Mutations in a nanobody directed at a Mortierella HPt domain

The nanobody covered a helical surface of its target, an HPt domain-containing protein from an unclassified Mortierella. This surface mixed acidic and basic side chains with a few hydrophobic ones. All structures and binding effects described here came from computation, and none was measured.

Target sequence (possibly one domain of the protein): MDDEDEFSKNLVHNYFEQAQSAFDDMDAAMSSSDLAALSRLGHFLKGSSAQLGVLKVKASCEKLQYYGQGKDAQGQHSHISNEEAEKQIRILLVQMRREYDEAESYLRDFYREESPLSQE

Starting nanobody sequence: QVQLQESGGGLVQAGGSLRLSCAASERFPRINNMGWFRQAPGREREFLAQINWKDGKTYYAESVKDRTTISRDNAKNTVYLEMNNLNADDTGIYFCAAGYTDWGVDEELYAYWGQGTQVTVSS

Predicted starting complex, target first:
């Protein structure tokens, strides 16, 4: 395996670890109703997803960032309560995790080329 | 992509039992919960049971809790539903579902759904 392939695989695997950590932290933030933490986590994962061109996850992270700030999905101020924002975030996180799983599956297949064993 | 496949449906006599299986196409490190729902003709989809994938903790709808058991086999990526003392009201399509969170049992919290399996209870 050449150096360019190894670098690309490591970058993608770092993204997988970062995303898993972010989802764990989002679960903790939901348990404590910490909207500010959810906004920060959305901002973080948005950047990581944009770097790899994972556009659906990036878009969902941007909405999470805005909802965690009390804004609507377009980033404009909203009069929604924290309770209503949390409800919208719960639905969004289901969508985001599904989008992420689709992206992860695609990236793993791209770098493993359909072998049951990814290493030789 | 995660796929869920239910099996074990069919015709069952009133007073009898059913045992449904739901196999997942692959292991889900991020799936926290698996659940069963059913939908009778003309009715809303109804929660039956949920099991936490990591610790095995279970929740049941009050209406079926005394005759229903959900269980899992993590090695086979499979969840099971057993229900006893069936009656005509148990007729419907039974759905398996998988979710990422332990925030509740509402159907909107489940990300993946099987195609469903028909259970018909004869009188």
């Amino acid at each position: 395996m050449d150096d360019e392939d190894e670098f690309s695989k490591n970058l993608v695997h770092n993204y997988f670890e970062q995303a898993q950590s972010a989802f764990d932290d989002m679960d903790a933030a939901m348990s404590s109703s910490d909207l500010a933490a959810l906004s920060r986590l959305g901002h973080f994962l948005k950047g990581s997803s944009a770097q790899l061109g994972v556009l659906k996850v990036k878009a969902s992270c941007e909405k999470l960032q805005y909802y965690g700030q009390g804004k609507d999905a377009q980033g404009q101020h909203s009069h929604i309560s924290n309770e209503e924002a949390e409800k919208q975030i719960r639905i969004l996180l289901v969508q985001m995790r599904r989008e992420y799983d689709e992206a992860e599956s695609y990236l793993r297949d791209f770098y493993r080329e359909e072998s049951p064993l990814s290493q030789e | 992509q995660v796929q869920l496949q239910e099996s074990g449906g069919g015709l069952v006599q009133a007073g009898g039992s059913l045992r449904l299986s739901c196999a997942a196409s692959e292991r889900f490190p991020r799936i926290n919960n698996m659940g069963w729902f059913r939908q009778a003709p003309g009715r809303e989809r109804e929660f039956l049971a949920q099991i936490n994938w990591k610790d095995g903790k279970t929740y049941y709808a009050e209406s079926v809790k005394d005759r229903t058991t959900i269980s899992r086999d993590n090695a086979k990526n499979t969840v099971y539903l057993e229900m006893n003392n069936l009656n005509a009201d148990d007729t419907g399509i039974y759905f398996c579902a998988a979710g990422y969170t332990d925030w509740g049992v509402d159907e909107e919290l489940y990300a993946y759904w099987g195609q469903g399996t028909q259970v018909t209870v004869s009188s």

Residues were numbered sequentially along each chain, without an antibody numbering scheme. At the start, the binder's CDR1 reached target Y100, D101 and E104, while its CDR3 lay across target D27, M30 and the helix from R90 to D101. Each variant was made from the best design so far and compared with it.

The first variant combined R30Y in CDR1 with A111G in CDR3. Binder R30 had packed on target Y100 and formed salt bridges with D101 and E104, while binder A111 had grazed target V94 and R98. The pair was predicted to be a large loss for binding. No reliable pose was obtained. Removing a charge that complemented the acidic patch and making CDR3 more flexible were both possible causes.

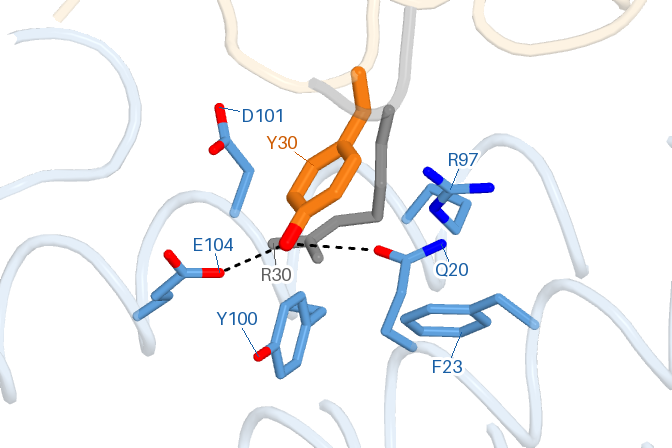
R30Y near target R97, Y100, D101 and E104, with the old side chain in gray, the new one in orange and target residues in blue. These views use one predicted model apiece and draw its polar contacts as dashes; only those that persist from model to model count as bonds in the text.

The next variant carried N32Q and Y100R. Binder N32, in CDR1, had only brushed target D27. Binder Y100, in CDR3, had packed on target R97, R98 and D101 and hydrogen-bonded to R97 and D101. After these mutations, the binder was expected to bind far more loosely. It could not be placed with confidence. An arginine at position 100 would have given up the aromatic ring and brought positive charge toward the target's arginines, although N32Q may also have contributed.

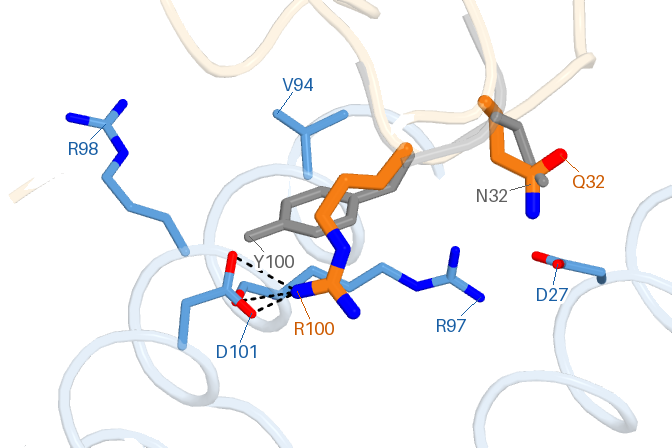
Y100R and N32Q with target D27, V94, R97, R98 and D101.

E108Q and A111V were then introduced together in CDR3, where E108 had packed on target I91 and A111 had lightly touched V94 and R98. Predicted affinity declined steeply from the best design so far. The model gave no dependable arrangement of the complex. Glutamine removed a negative charge near a basic stretch of the target, and branched valine may have crowded the helix, but the effects could not be separated.

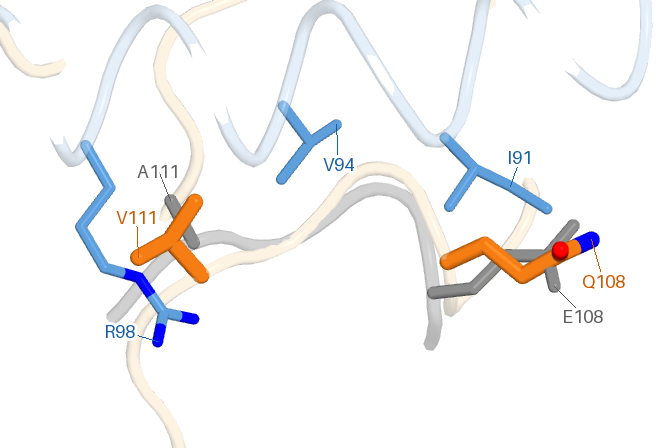
A111V and E108Q beside target I91, V94 and R98.

Another variant paired Y100R with A111V, altering the tyrosine that lay on target R97, R98 and D101 and the alanine at the edge of V94 and R98. With both in place, the binder was modelled as binding much worse. Its position was again uncertain. Both mutations lay near target R98, so that part of the interface may have tolerated changes in shape or charge poorly.

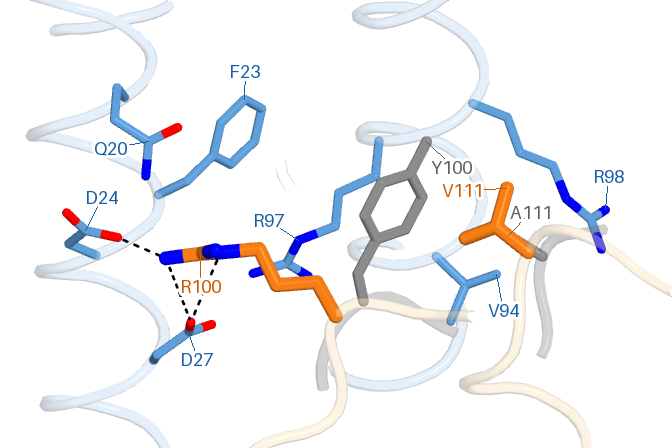
Y100R and A111V with target residues including D27, V94, R97 and R98.

Y100L and Y112N changed the CDR3 tyrosines that had each packed on target R98 and hydrogen-bonded to D101. The combination was computed to be strongly detrimental to binding. No trustworthy pose emerged. Tyrosine offers a flat face to an arginine and a hydroxyl to an aspartate, and neither leucine nor the short asparagine could have done both jobs.

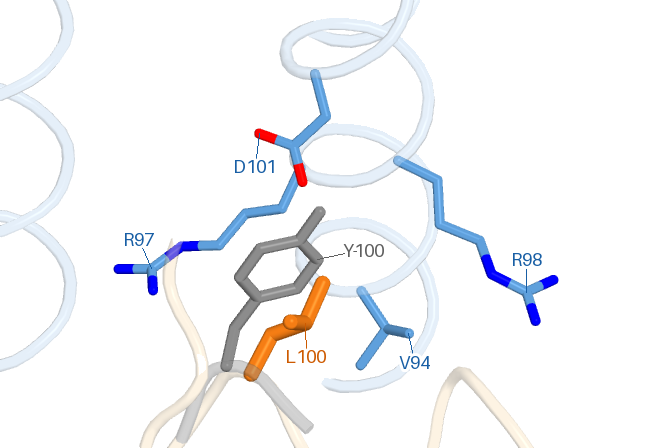
Y100L near target V94, R97, R98 and D101.

The following variant carried T101K and L109Y in CDR3. Binder T101 had made only glancing contact with target D27 and R97, as had L109 with target R90 and V94. The pair was a predicted gain for binding and became the best design so far. Binder K101 packed on target D27 and formed a salt bridge with it, while Y109 packed on R90 and I91. Binder D106 gained a salt bridge with target K87, and W103 exchanged its contacts with D27 and M30 for one with V94. Binder Y100 stopped packing on target D101, and R30 came close to the like charge of R97. The longer side chains probably reached surface that the old ones had left unused, though neither was tested alone.

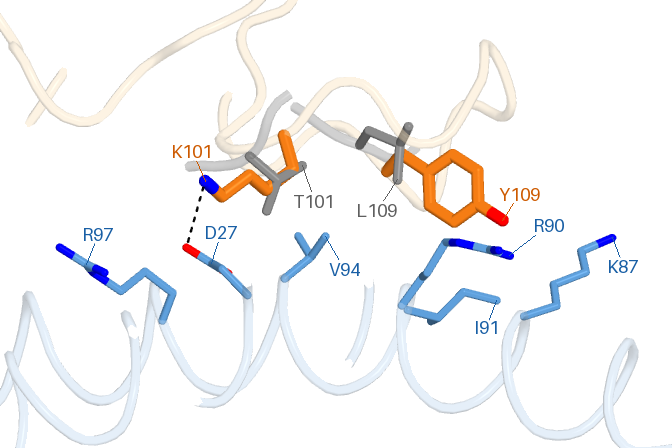
L109Y and T101K with target D27, K87, R90, I91, V94 and R97.

On this new background, Y100R was combined with E108K. Binder Y100 had packed on target R97 and R98 and hydrogen-bonded to D101, and E108 had rested on I91. The resulting binder was expected to bind far less tightly. No convincing complex was found. Both mutations added positive charge opposite a helix already bearing K87, R90, R97 and R98, which suggested electrostatic repulsion.

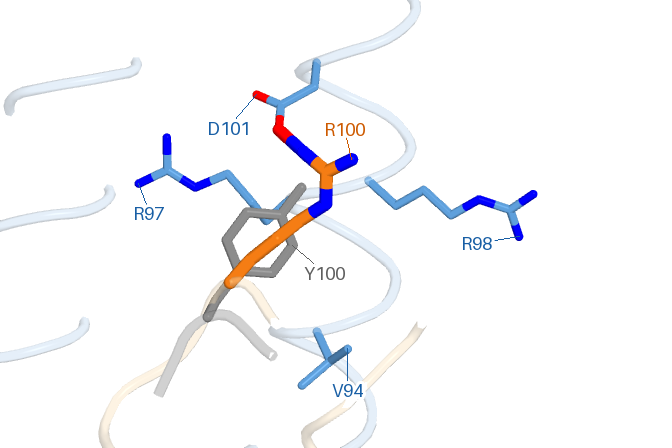
Y100R beside target V94, R97, R98 and D101.

W103F was tested alone, at the CDR3 tryptophan that had packed on target R90, L93 and V94. Computed affinity fell below that of the best design so far. Phenylalanine touched the same residues, and binder Y100 regained its packing on target D101, but the D106 salt bridge to target K87 and the Y109 contact with I91 were lost. The larger indole may have filled the site better and held the rest of the loop against the helix.

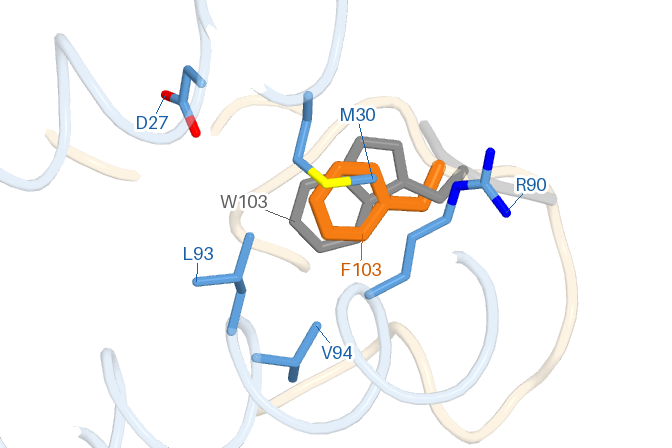
W103F with target D27, M30, R90, L93 and V94.

Y100E was also a single mutation, replacing the ring that had lain on target R97 and R98 and the hydroxyl that had bonded to D101. With it in place, the binder was predicted to bind worse. Glutamate kept none of those contacts and sat near the like charge of target D101, while binder R30 lost its salt bridge with E104. Because the target presented both charges here, a neutral aromatic residue probably suited the site better than a charged one of either sign.

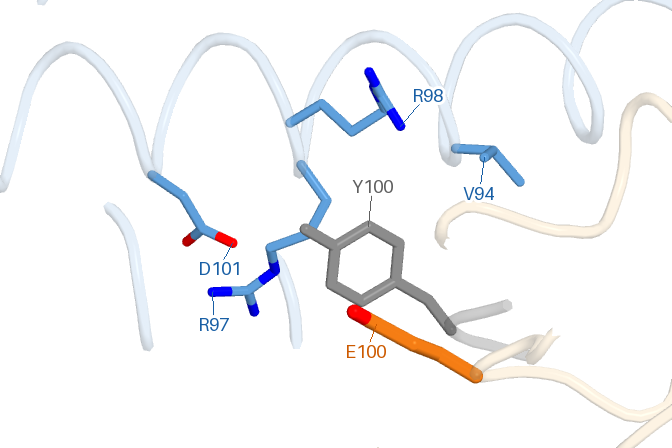
Y100E near target V94, R97, R98 and D101.

Y100K was next paired with Y109F. Binder Y100 had contacted target R97, R98 and D101, and Y109 had packed on R90 and I91. In the model, these mutations were highly detrimental to binding. The variant had no well-defined pose. Lysine in place of the ring at position 100 may have been enough to explain this, leaving the value of the Y109 hydroxyl unresolved.

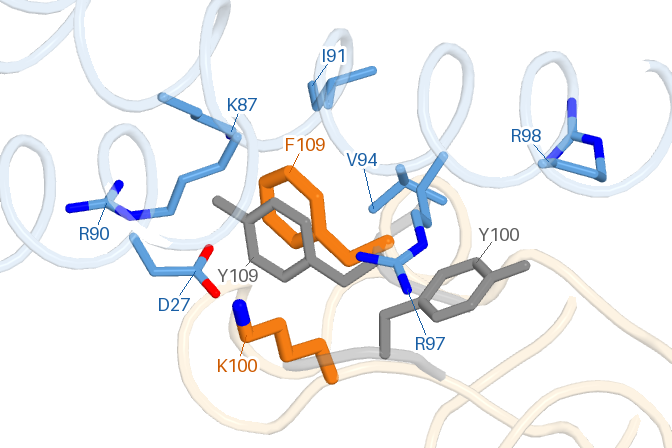
Y100K and Y109F, laid onto the earlier design's pose, with target residues including R90, I91, R97 and R98.

R27S and P29A changed CDR1 residues that had made no steady contact with the target. The pair was predicted to be essentially neutral for binding and was not carried forward. Neither new residue engaged the target, although binder Y100 picked up packing on target D101. These side chains appeared to lie outside the working interface.

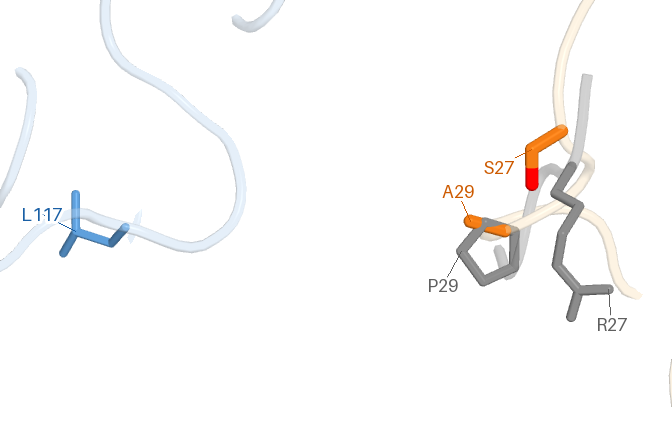
R27S and P29A with target L117.

G104V added a side chain to a CDR3 glycine that had no persistent target contact. After this mutation, the binder was expected to bind much more weakly. It could not be positioned reliably, and lost contacts offered no explanation. Glycine permits backbone angles that valine disfavors, so the loop may have needed it to turn directly after W103.

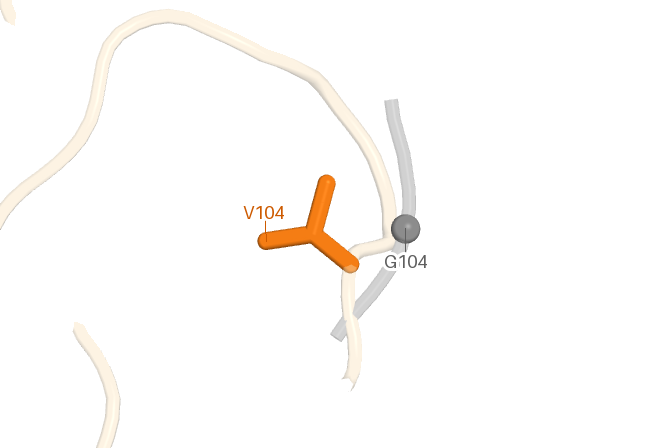
G104V laid onto the earlier design's pose, with no target residue close enough to be drawn.

R30Y was then combined with E108V. Binder R30 had formed salt bridges with target D101 and E104 while lying close to R97, and E108 had packed on I91. Predicted affinity showed no clear departure from the best design so far, which was retained. The pose shifted, with binder Y30 packing on target R97 and hydrogen-bonding to D101, and V108 still resting on I91. Binder Q1 now touched target D101. Binder Y100 gave up its packing on R98 and its bond to D101 for packing on V94 and a bond to D27, and the D106 salt bridge to K87 disappeared. New contacts apparently offset the lost ones, so neither original charge was indispensable in this setting.

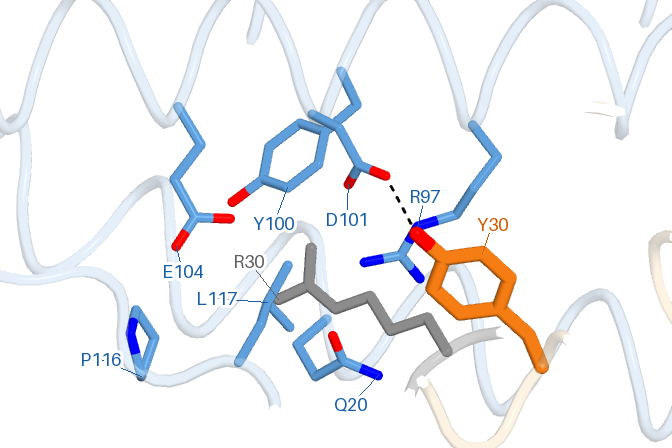
R30Y with target residues including R97, Y100, D101 and E104.

E107P altered a CDR3 glutamate that had not steadily touched the target. With proline in place, the binder was modelled as binding better, and this variant became the best design so far. P107 made no lasting contact either, but binder Y100 packed on target D101 again and R30 no longer sat close to R97. Proline restricts the backbone and may have steadied the loop in its bound shape.

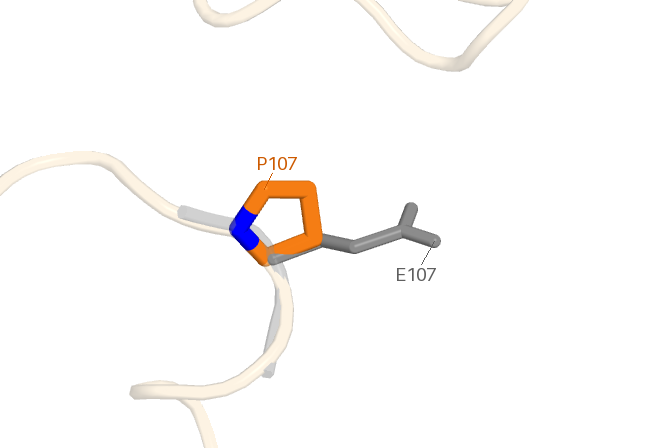
E107P, with no target residue near enough to be drawn.

N32E in CDR1 and G99A in CDR3 followed, both at positions that lacked stable target contacts. The pair was computed to be beneficial for binding and was carried forward. Neither new residue gained a steady contact, so the interface did not explain the result. Alanine might have stiffened the base of CDR3, or glutamate might have improved the charge balance near the basic helix.

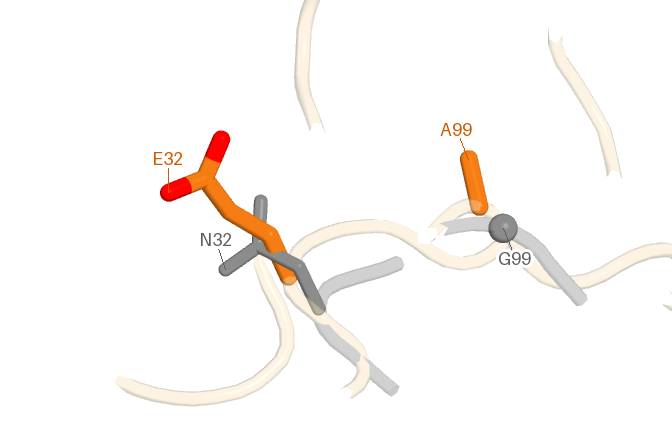
N32E and G99A, with no target residue within drawing range.

Y100S and Y109W were introduced together. Binder Y100 had packed on target R97, R98 and D101 and hydrogen-bonded to D101, while Y109 had covered R90 and I91. The combination was a large predicted loss for binding. No credible pose was produced. Serine retained a hydroxyl but lacked the reach and packing surface of tyrosine, and any effect of the bulkier tryptophan could not be distinguished.

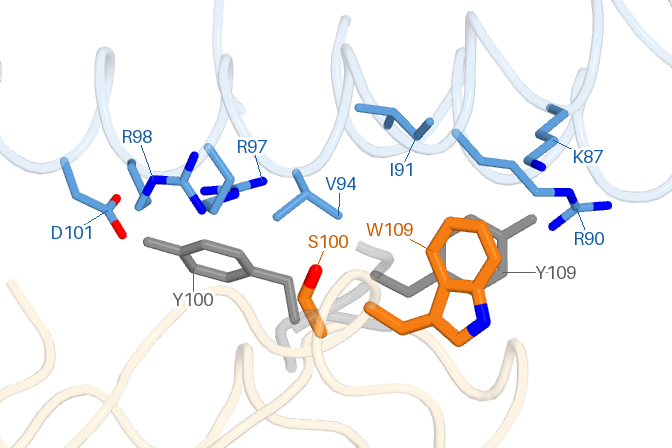
Y109W and Y100S with target residues including R90, I91, R97, R98 and D101.

R30Y was also paired with Y109G. Binder R30 had formed salt bridges with target D101 and E104, and Y109 had packed on R90 and I91. The binder was then expected to bind far more loosely. Its placement could not be established. Since R30Y had been tolerated alongside E108V, stripping the side chain from position 109 was the stronger suspect, although the backgrounds differed and the mutations may have acted jointly.

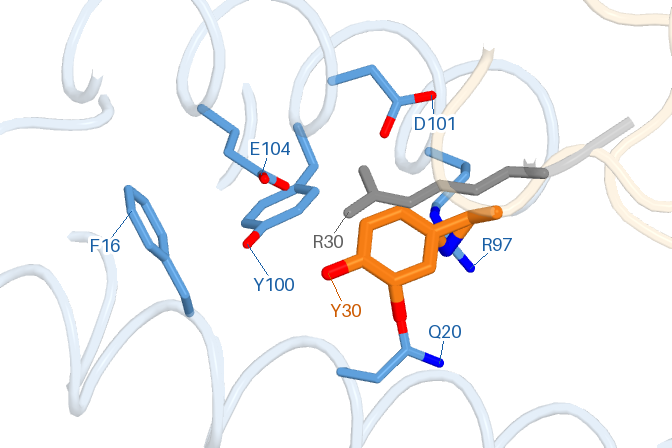
R30Y near target Q20, R97, Y100, D101 and E104.

The best design overall carried N32E, G99A, T101K, E107P and L109Y. It had a confidently modelled interface and was predicted to bind far better than the starting nanobody.

Final nanobody sequence: QVQLQESGGGLVQAGGSLRLSCAASERFPRIENMGWFRQAPGREREFLAQINWKDGKTYYAESVKDRTTISRDNAKNTVYLEMNNLNADDTGIYFCAAAYKDWGVDPEYYAYWGQGTQVTVSS

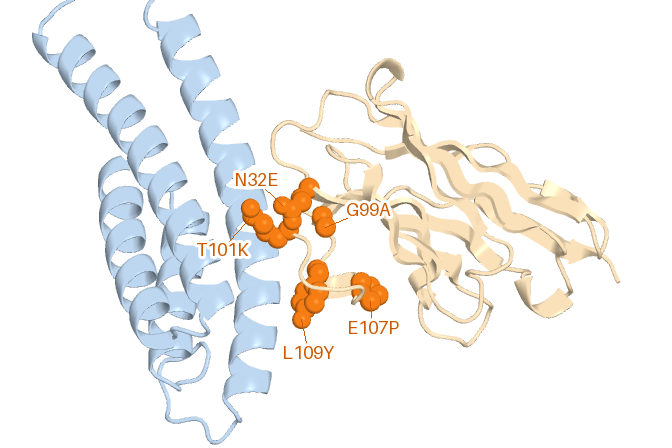
The whole final complex, with the target in pale blue, the binder in pale orange and the side chains that differ from the start as orange spheres.

Taken together, the predictions favored large aromatic side chains along the target helix. Binder Y100 covered target R97, R98 and D101, and every variant that replaced it fared worse, although only Y100E did so in isolation. Tryptophan was preferred to phenylalanine at binder position 103, over target R90, L93 and V94. Binder Y109 covered R90 and I91, while Y112 packed on R98 and the backbone of A111 hydrogen-bonded to it. Complementary charges flanked this core, with binder K101 at target D27, D106 at K87, and R30 at D101 and E104. Tyrosine at position 30 was tolerated only alongside E108V and in a shifted pose, where valine took over the packing of binder E108 on target I91.

Away from the contacts, the predictions favored glycine at binder position 104, proline at 107, and E32 together with A99, while positions 27 and 29 appeared permissive. They argued against charged or smaller residues at position 100, a smaller ring at 103 and valine at 104. With less certainty, because the mutations came in pairs, they also disfavored lysine at 108, glycine at 109, glycine or valine at 111 and asparagine at 112.